Engineer: An aspartate sits in a helix on a site otherwise made of strands and loops. The target is the Veg protein from Weissella, and the binder is a nanobody.

Target sequence: MPLELNEIKQQLDDHLGQQITLVTHESRHRTIEHQAIVRETFPAVFVLDLEQTGHEFDRASFSYTDILTENIEITFS

Starting nanobody: QVQLVESGGGLVQAGGSLRLSCAASGITLSDYNTGWYRQAPGKERELVAGIVRGSDETYYADSVKGRFTISRDNAKNTVYLQMNSLKPEDTAVYYCAANDPYYGARTYWGQGTQVTVSS

The two are predicted to dock like this:
């Protein structure tokens, strides 16, 4: 795993069970911020509970490379 | 009109095997982070196995490593979970999931298939 991915994984590990902000795309030029809870981390992926409309949560998995390729952004508090 | 349809669940004795299938329509599975989750009564849904989009790297929860194998057949747009050496603690409803991290981080879920492992 490249050094940058190890650092990202370490930050997610440090935030297990905690709230973070996930930024995704609504369109090519627009983004949306989601509140999320870090549920699990694996060597290649991590699992978040994403807050949906009406305080529902949906569980989703992402790869650490999705962050490096800027398909998503994560902000730690 | 995205649809994920799981099949292959059932009742099996401990030590046995089952193969789950998830056929997709309305999306191309290889463009998505795909995987299997499971939910036992009274517990939260947990990731079991998955395939990373792009790289096709597979990953597994520690509790199933060495016993379960995920694979995808792109021609059939279907993802499989081969479950060997089943244990009673594997009893759960198994769900197929596909997630597009780029647009909206949405997860498409199947209806679930019950797996029951008797001792």
């Amino acid at each position: 795993m490249p050094l940058e991915l190890n650092e990202i994984k370490q930050q997610l590990d440090d935030h297990l069970g905690q709230q973070i902000t996930l930024v995704t795309h609504e369109s090519r030029h627009r983004t949306i911020e989601h509140q999320a809870i870090v549920r699990e981390t694996f060597p290649a992926v991590f699992v978040l509970d994403l807050e949906q409309t009406g305080h529902e949560f949906d569980r989703a998995s992402f790869s650490y490379t999705d962050i490096l390729t800027e398909n998503i952004e994560i902000t730690f508090s | 009109q995205v649809q994920l349809v799981e099949s292959g669940g059932g009742l099996v004795q401990a030590g046995g095997s089952l193969r789950l299938s998830c056929a997709a329509s309305g999306i191309t599975l290889s463009d998505y982070n795909t995987g299997w989750y499971r939910q036992a009564p009274g517990k939260e849904r947990e990731l079991v196995a998955g395939i990373v989009r792009g790289s096709d790297e597979t990953y597994y929860a520690d509790s199933v490593k060495g016993r379960f194998t995920i694979s995808r057949d792109n021609a059939k747009n279907t993802v499989y979970l081969q479950m060997n050496s089943l244990k009673p603690e594997d009893t759960a409803v198994y769900y197929c999931a596909a997630n597009d991290p780029y647009y909206g981080a949405r997860t498409y879920w199947g209806q679930g298939t019950q797996v029951t492992v008797s001792s």

What are the comparisons based on?

Analyst: Every structure and every effect on binding comes from a model's assessment of a predicted interface, so nothing is measured. Numbering runs sequentially along each chain, with no antibody scheme. Each step builds on the best design so far and is compared with it.

Engineer: What comes of p.Tyr59Arg + p.Gly104Ala, in the nanobody's CDR2 and CDR3 loops?

Analyst: It ranks worse, so the starting design stays. An aromatic ring gives way to a positive charge, and a flexible glycine gains a methyl group. Neither design is placed reliably on the target, so contacts cannot explain the result.

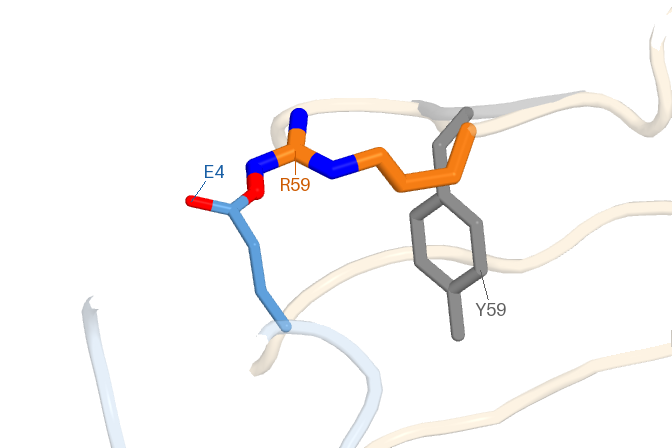
p.Tyr59Arg near target Glu4, with the old binder laid onto the new pose, the old side chain gray, the new one orange and the target blue. Throughout, dashed lines are the polar contacts of just the one model drawn; the text follows the consensus of the predictions, so the two can differ.

Engineer: And p.Tyr59Met + p.Tyr102Ser, in the same loops?

Analyst: Computed binding goes up, and both mutations are carried forward. The nanobody now has a defined position, with its Met59 against target Phe42 and Val45, while its Ser102 only grazes target His25 and Glu26. A flexible, nonpolar methionine plausibly suits that hydrophobic patch, though removing the ring at 102 may also help.

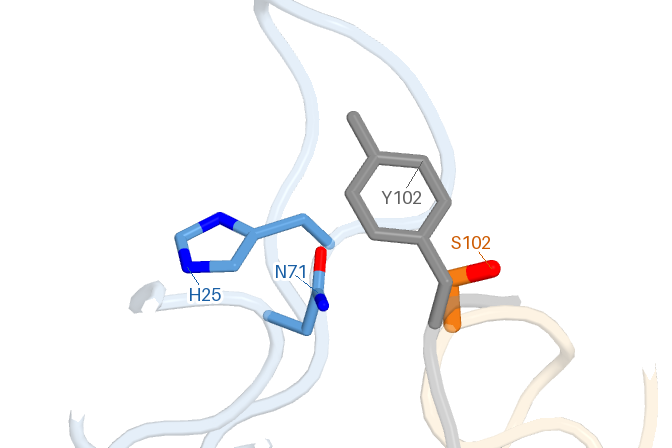
p.Tyr102Ser with target His25 and Asn71.

Engineer: How does p.Asn33Asp + p.Pro101Val fare, in CDR1 and CDR3?

Analyst: It is a predicted loss. Binder Asn33 hydrogen-bonds to target Asp66, the helical aspartate, and Asp33 puts a negative charge beside it, probably causing repulsion. Val101 keeps the proline's packing on target Phe62 and Asp66. Elsewhere, binder Glu44 comes close to another target acid, Asp49, and contacts with target Glu26 and Arg59 disappear.

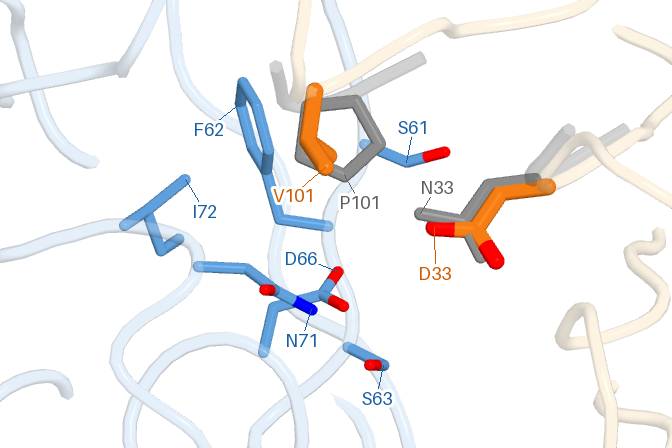
p.Asn33Asp + p.Pro101Val with target Ser61, Phe62 and Asp66.

Engineer: What about p.Arg53Pro + p.Ala105Gly, in CDR2 and CDR3?

Analyst: That ranks far worse. Binder Arg53 forms a salt bridge with target Asp66, and binder Ala105 rests on target Phe62, whereas the variant has no dependable placement. Proline removes the charge and constrains the backbone, a likely cause, although this step cannot separate it from the glycine.

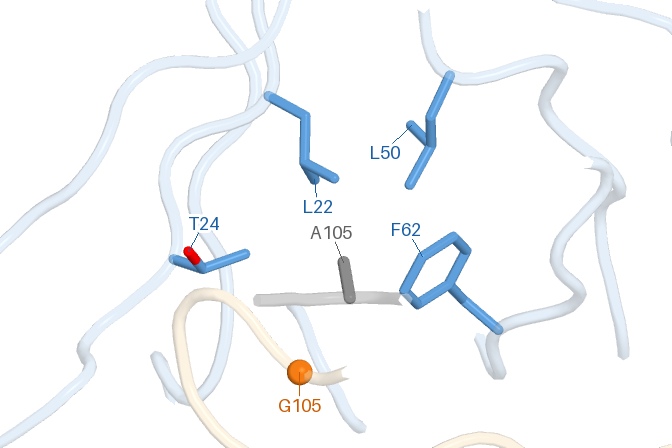
p.Ala105Gly, laid onto the earlier design's pose, with target Leu22, Thr24, Leu50 and Phe62.

Engineer: Within CDR3, what does p.Ser102Tyr + p.Gly104Val do?

Analyst: Computed binding goes down. Tyr102 adds backbone hydrogen bonding to target His25 and packs against target His25 and Asn71. However, Val104 loses the glycine's backbone bond to target Glu26, and binder Ala105 leaves target Phe62. The new contacts apparently fail to repay those given up.

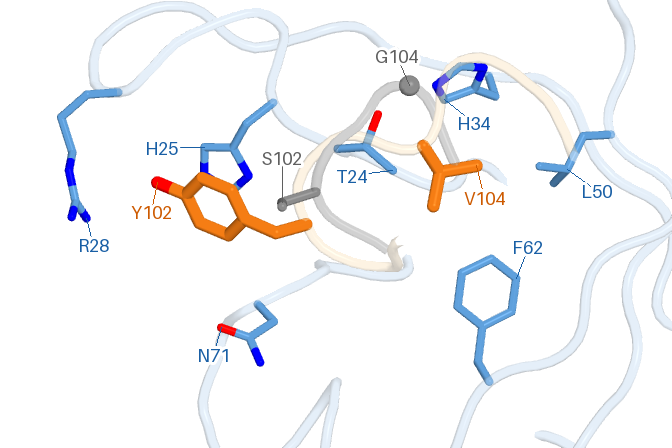
p.Ser102Tyr + p.Gly104Val with target His25, Phe62 and Asn71.

Engineer: Where does p.Asn33Phe + p.Gly104Leu land?

Analyst: It ranks better and becomes the best design so far. Phe33 trades the hydrogen bond to target Asp66 for packing on target Val45 and Ser61, and binder Tyr37 and Asn99 gain hydrogen bonds to that serine. Leu104 gives up the backbone bond to target Glu26 and makes only glancing contacts. Covering the valine with a ring seems the likelier benefit, but neither mutation is tested alone.

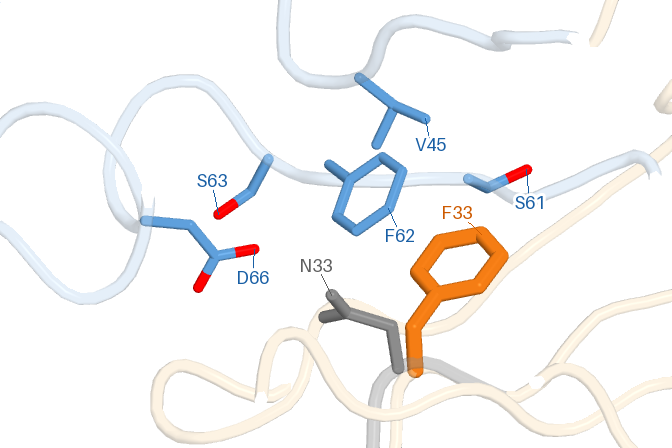
p.Asn33Phe with target Val45, Ser61 and Asp66.

Engineer: What follows from p.Arg53Gly + p.Pro101Ile?

Analyst: A large predicted loss. Gly53 has no side chain to continue the salt bridge with target Asp66. Ile101 still packs on target Phe62 and Asp66 and also reaches Asn71, so the missing charge pair is the more probable cause.

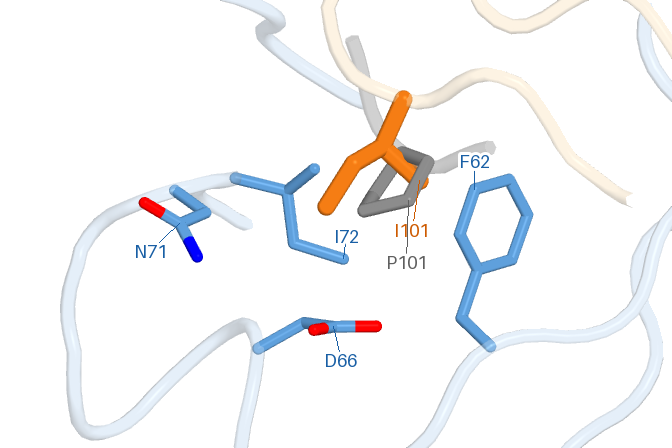
p.Pro101Ile with target Phe62, Asp66, Asn71 and Ile72.

Engineer: How about p.Phe33Leu + p.Arg53Lys?

Analyst: Computed binding goes down sharply. Lys53 keeps the positive charge yet hardly reaches target Asp66, suggesting that arginine's length and broad guanidinium group matter. Leu33 retains the ring's packing partners and adds target Phe62 and Ser63, but binder Asn99 loses its bond to the backbone of target Ser61. Similar chemistry need not preserve geometry.

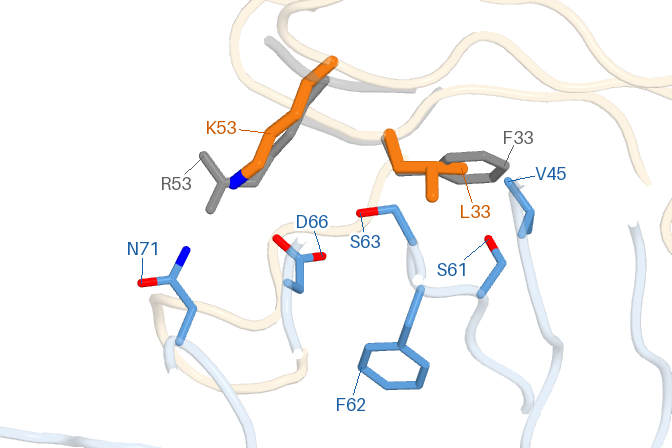
p.Phe33Leu + p.Arg53Lys with target Val45, Ser61 and Asp66.

Engineer: And p.Pro101His + p.Tyr103Phe, both in CDR3?

Analyst: The pair ranks worse. His101 keeps the proline's partners and adds target Asn71. Phe103, lacking the hydroxyl, retains contacts with target Thr24, His25 and Glu26 and adds Ile32 and His34. These contacts do not explain the loss; perhaps proline helps hold the loop in shape.

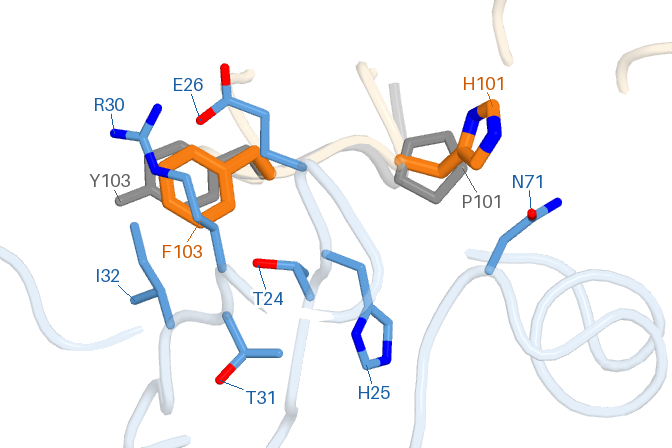
p.Pro101His + p.Tyr103Phe with target Thr24, His25, Glu26 and Asn71.

Engineer: What happens with p.Glu57Trp + p.Pro101Asn?

Analyst: The predicted loss is large, and the model cannot settle on a binding position. Beforehand, binder Glu57 in CDR2 just brushes target Ala44, while Pro101 lies against target Phe62 and Asp66. Either a bulky ring at the edge or a more flexible, polar residue in CDR3 could be responsible.

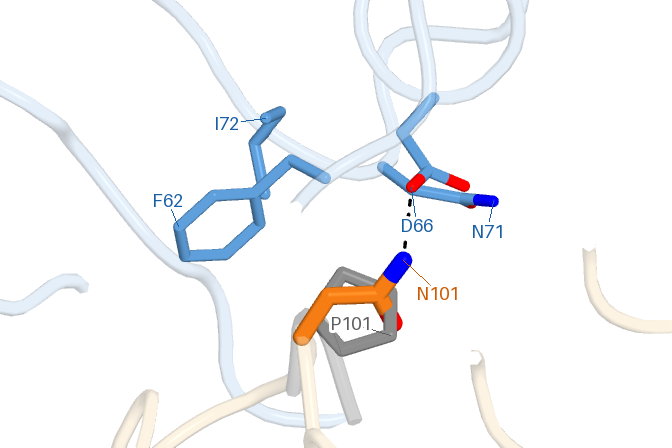
p.Pro101Asn with target Phe62, Asp66, Asn71 and Ile72.

Engineer: What is the result of p.Phe33Asp + p.Pro101Tyr?

Analyst: It ranks far worse, again without a trustworthy pose. Asp33 removes the ring covering target Val45 and would put an acid near target Asp66, as in the earlier aspartate variant. Tyr101 also demands much more room beside target Phe62 than proline does. Both may contribute.

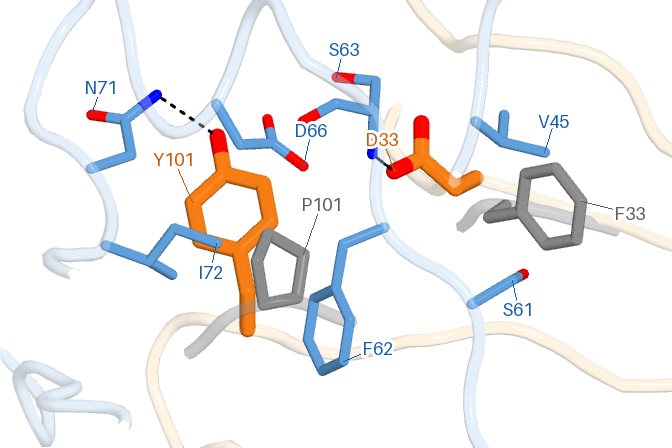
p.Phe33Asp + p.Pro101Tyr with target Val45, Phe62 and Asp66.

Engineer: How does p.Val52Ile + p.Ala105Gly compare, in CDR2 and CDR3?

Analyst: It brings a predicted gain, and both mutations are kept. Val52 only skims target Val45 and Ser63, while isoleucine, one carbon larger, packs against them. Binder positions 101 and 105 stop packing on target Phe62, but binder Tyr103 gains packing on target His34 and Leu50 and a hydrogen bond to Gln52. Glycine may let the loop resettle. Its acceptance here also points to Pro53 as the trouble in their earlier pairing.

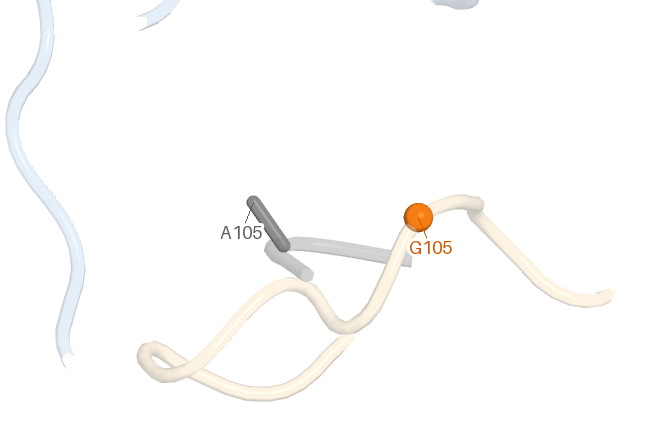
p.Ala105Gly, with the old binder laid onto the new pose and no target residue near enough to draw.

Engineer: What does p.Ile52Tyr + p.Asn99Asp give?

Analyst: Computed binding goes down steeply, and the placement becomes uncertain. Tyrosine may be too large for the isoleucine's spot on target Val45 and Ser63. In CDR3, Asn99 packs on target Ala60 and bonds to the backbone of target Ser61; aspartate would lose the amide's hydrogen-bond donor and bring a charge there.

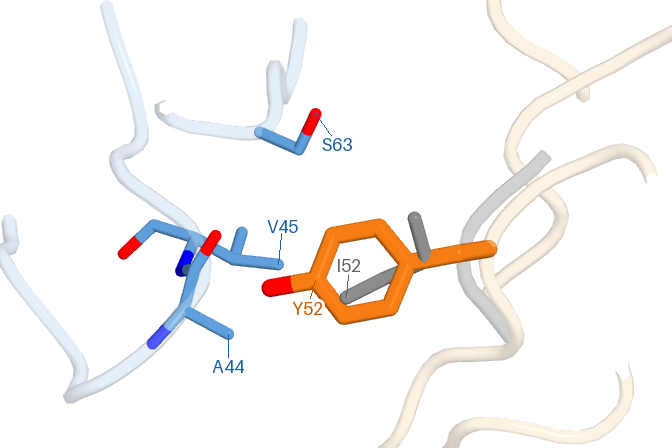
p.Ile52Tyr, laid onto the earlier design's pose, with target Ala44, Val45 and Ser63.

Engineer: And p.Phe33Ser + p.Asp100Leu?

Analyst: This ranks far worse, with no convincing pose. A small, polar serine is unlikely to replace the packing of binder Phe33 on target Val45 and Ser61. Binder Asp100 scarcely meets target Phe62, so any effect of leucine there might act through the shape of CDR3.

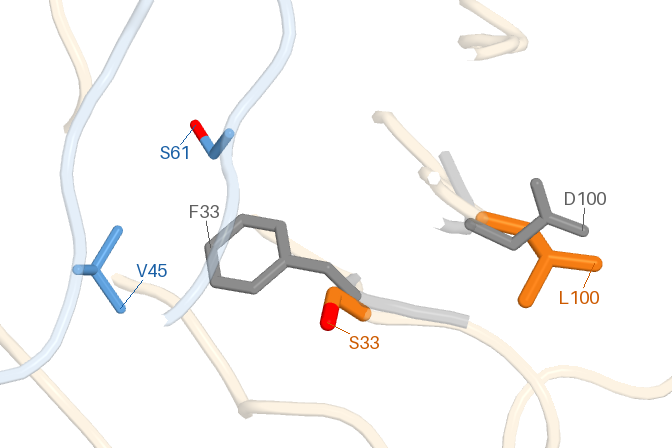
p.Phe33Ser + p.Asp100Leu, laid onto the earlier design's pose, with target Val45 and Ser61.

Engineer: How does p.Ile52Val + p.Tyr103Arg turn out?

Analyst: It is a large predicted loss. Binder Tyr103 nestles among target His34, Leu50, Asp58, Ala60 and Phe62, hydrogen-bonding to Gln52 and Asp58, whereas Arg103 merely grazes target His25. That partly nonpolar surface seems to suit a ring with a polar tip. Val52 also loosens the contact with target Val45 and Ser63.

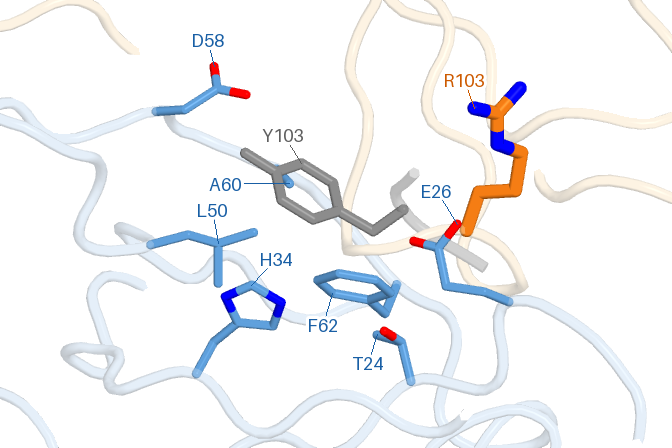
p.Tyr103Arg with target His34, Leu50, Asp58, Ala60 and Phe62.

Engineer: What about p.Ile52Val + p.Leu104Tyr?

Analyst: It also ranks far worse. Tyr104 keeps the leucine's packing on target Glu26, reaches target Ile32 and hydrogen-bonds to target Glu26 and His34. Yet binder Tyr103 comes off target His34 and Leu50, and Val52 again makes only faint contact. Enlarging one residue may have displaced a more useful neighbor.

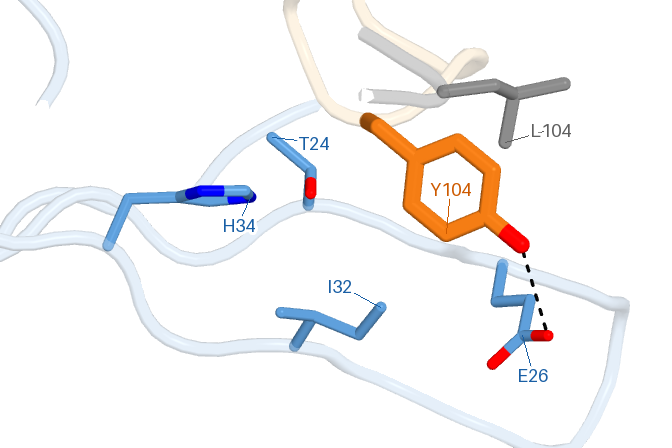
p.Leu104Tyr with target Thr24, Glu26, Ile32 and His34.

Engineer: Where does p.Phe33Trp + p.Thr107Phe come out?

Analyst: Computed binding goes down heavily, leaving no reliable complex to inspect. Tryptophan may overfill the phenylalanine's place on target Val45 and Ser61. In CDR3, Thr107 hydrogen-bonds to target Asp58 and the backbone of target Arg59, and phenylalanine has no hydroxyl to continue the side-chain bonds.

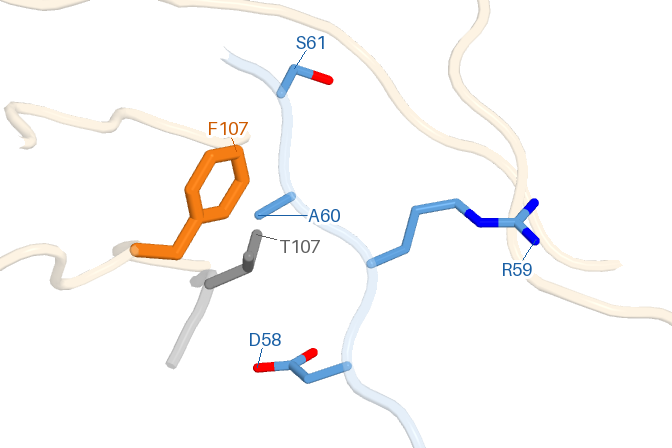
p.Thr107Phe with target Asp58, Arg59, Ala60 and Ser61.

Engineer: What is the effect of p.Tyr103Pro + p.Arg106Lys?

Analyst: A predicted loss. Pro103 makes backbone hydrogen bonds to target Thr24 and His34 and rests on target Glu26, but gives up the tyrosine's broad packing and its bonds to target Gln52 and Asp58. Either side chain at binder position 106 only brushes that aspartate, which makes the tyrosine's removal the likelier cause.

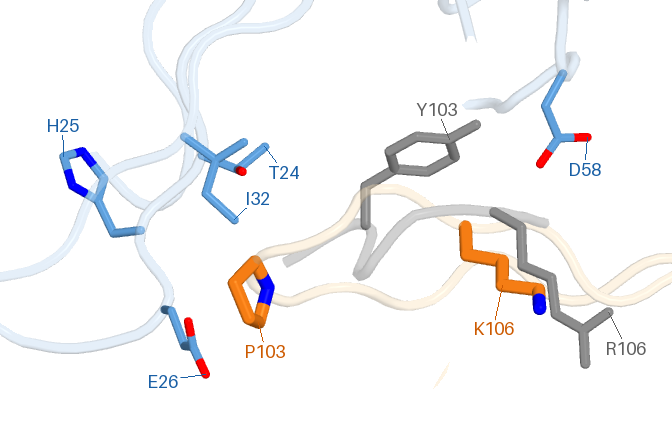
p.Tyr103Pro + p.Arg106Lys, with the old binder laid onto the new pose, beside target Thr24, Glu26 and Asp58.

Engineer: And p.Tyr103Phe + p.Leu104Ile?

Analyst: That ranks worse. Phe103 leaves the tyrosine's site and only skims target Thr24, while binder position 104 shifts from target Glu26 to Ile32 and His34. The hydroxyl may anchor the ring through target Gln52 and Asp58, although isoleucine's branching near the backbone could also redirect the loop.

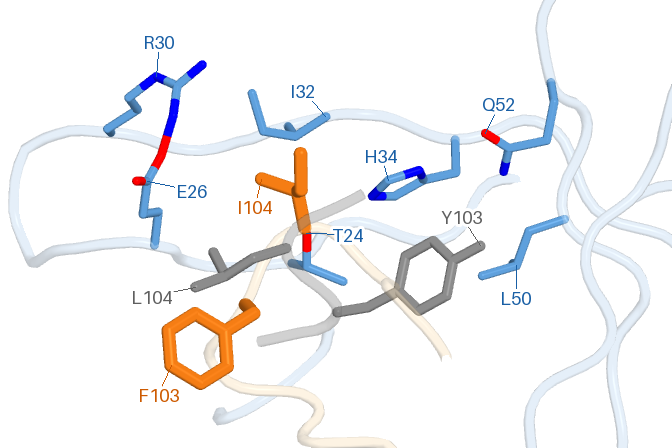
p.Tyr103Phe + p.Leu104Ile with target Thr24, Ile32, His34 and Gln52.

Engineer: Which design is best overall?

Analyst: The one carrying p.Asn33Phe + p.Val52Ile + p.Tyr59Met + p.Tyr102Ser + p.Gly104Leu + p.Ala105Gly. It ranks far better than the start, and its interface is predicted with moderate confidence.

Final nanobody: QVQLVESGGGLVQAGGSLRLSCAASGITLSDYFTGWYRQAPGKERELVAGIIRGSDETMYADSVKGRFTISRDNAKNTVYLQMNSLKPEDTAVYYCAANDPSYLGRTYWGQGTQVTVSS

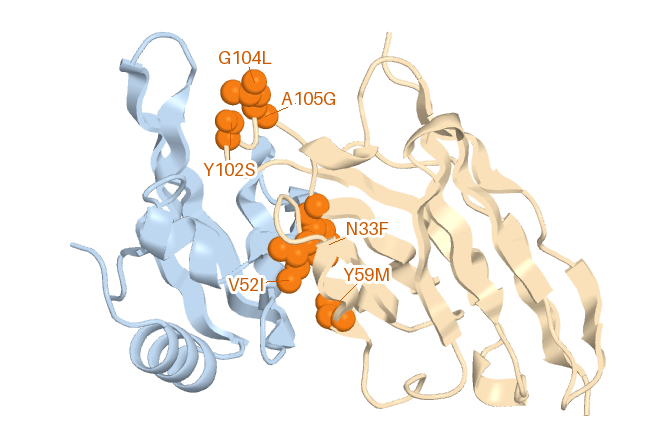
The whole final complex, with the target pale blue, the binder pale orange and side chains that differ from the start as orange spheres.

Engineer: So what does this target want from a binder?

Analyst: Mutations come in pairs, so individual preferences are inferences. The predictions favor well-fitted nonpolar side chains around target Val45, supplied by binder Phe33, Ile52 and Met59, and an arginine at binder position 53 to pair with target Asp66. In CDR3 they favor Tyr103, packing on target His34, Leu50 and Phe62 and bonding to Gln52 and Asp58, in a loop that holds Pro101, Ser102, Leu104 and Gly105.

Along the target strand from Asp58 to Ser61, they favor hydrogen-bonding partners: binder Asn99 and Thr107, supported by framework Tyr37 and Trp109. Binder Glu44 and Glu46 remain near target acids, and changing them is untested.

The predictions argue against an acid at binder position 33, oversized rings at 33 or 52, and replacing Arg53, Pro101 or Tyr103. Even lysine for that arginine, or phenylalanine for that tyrosine, appears only in designs that rank worse.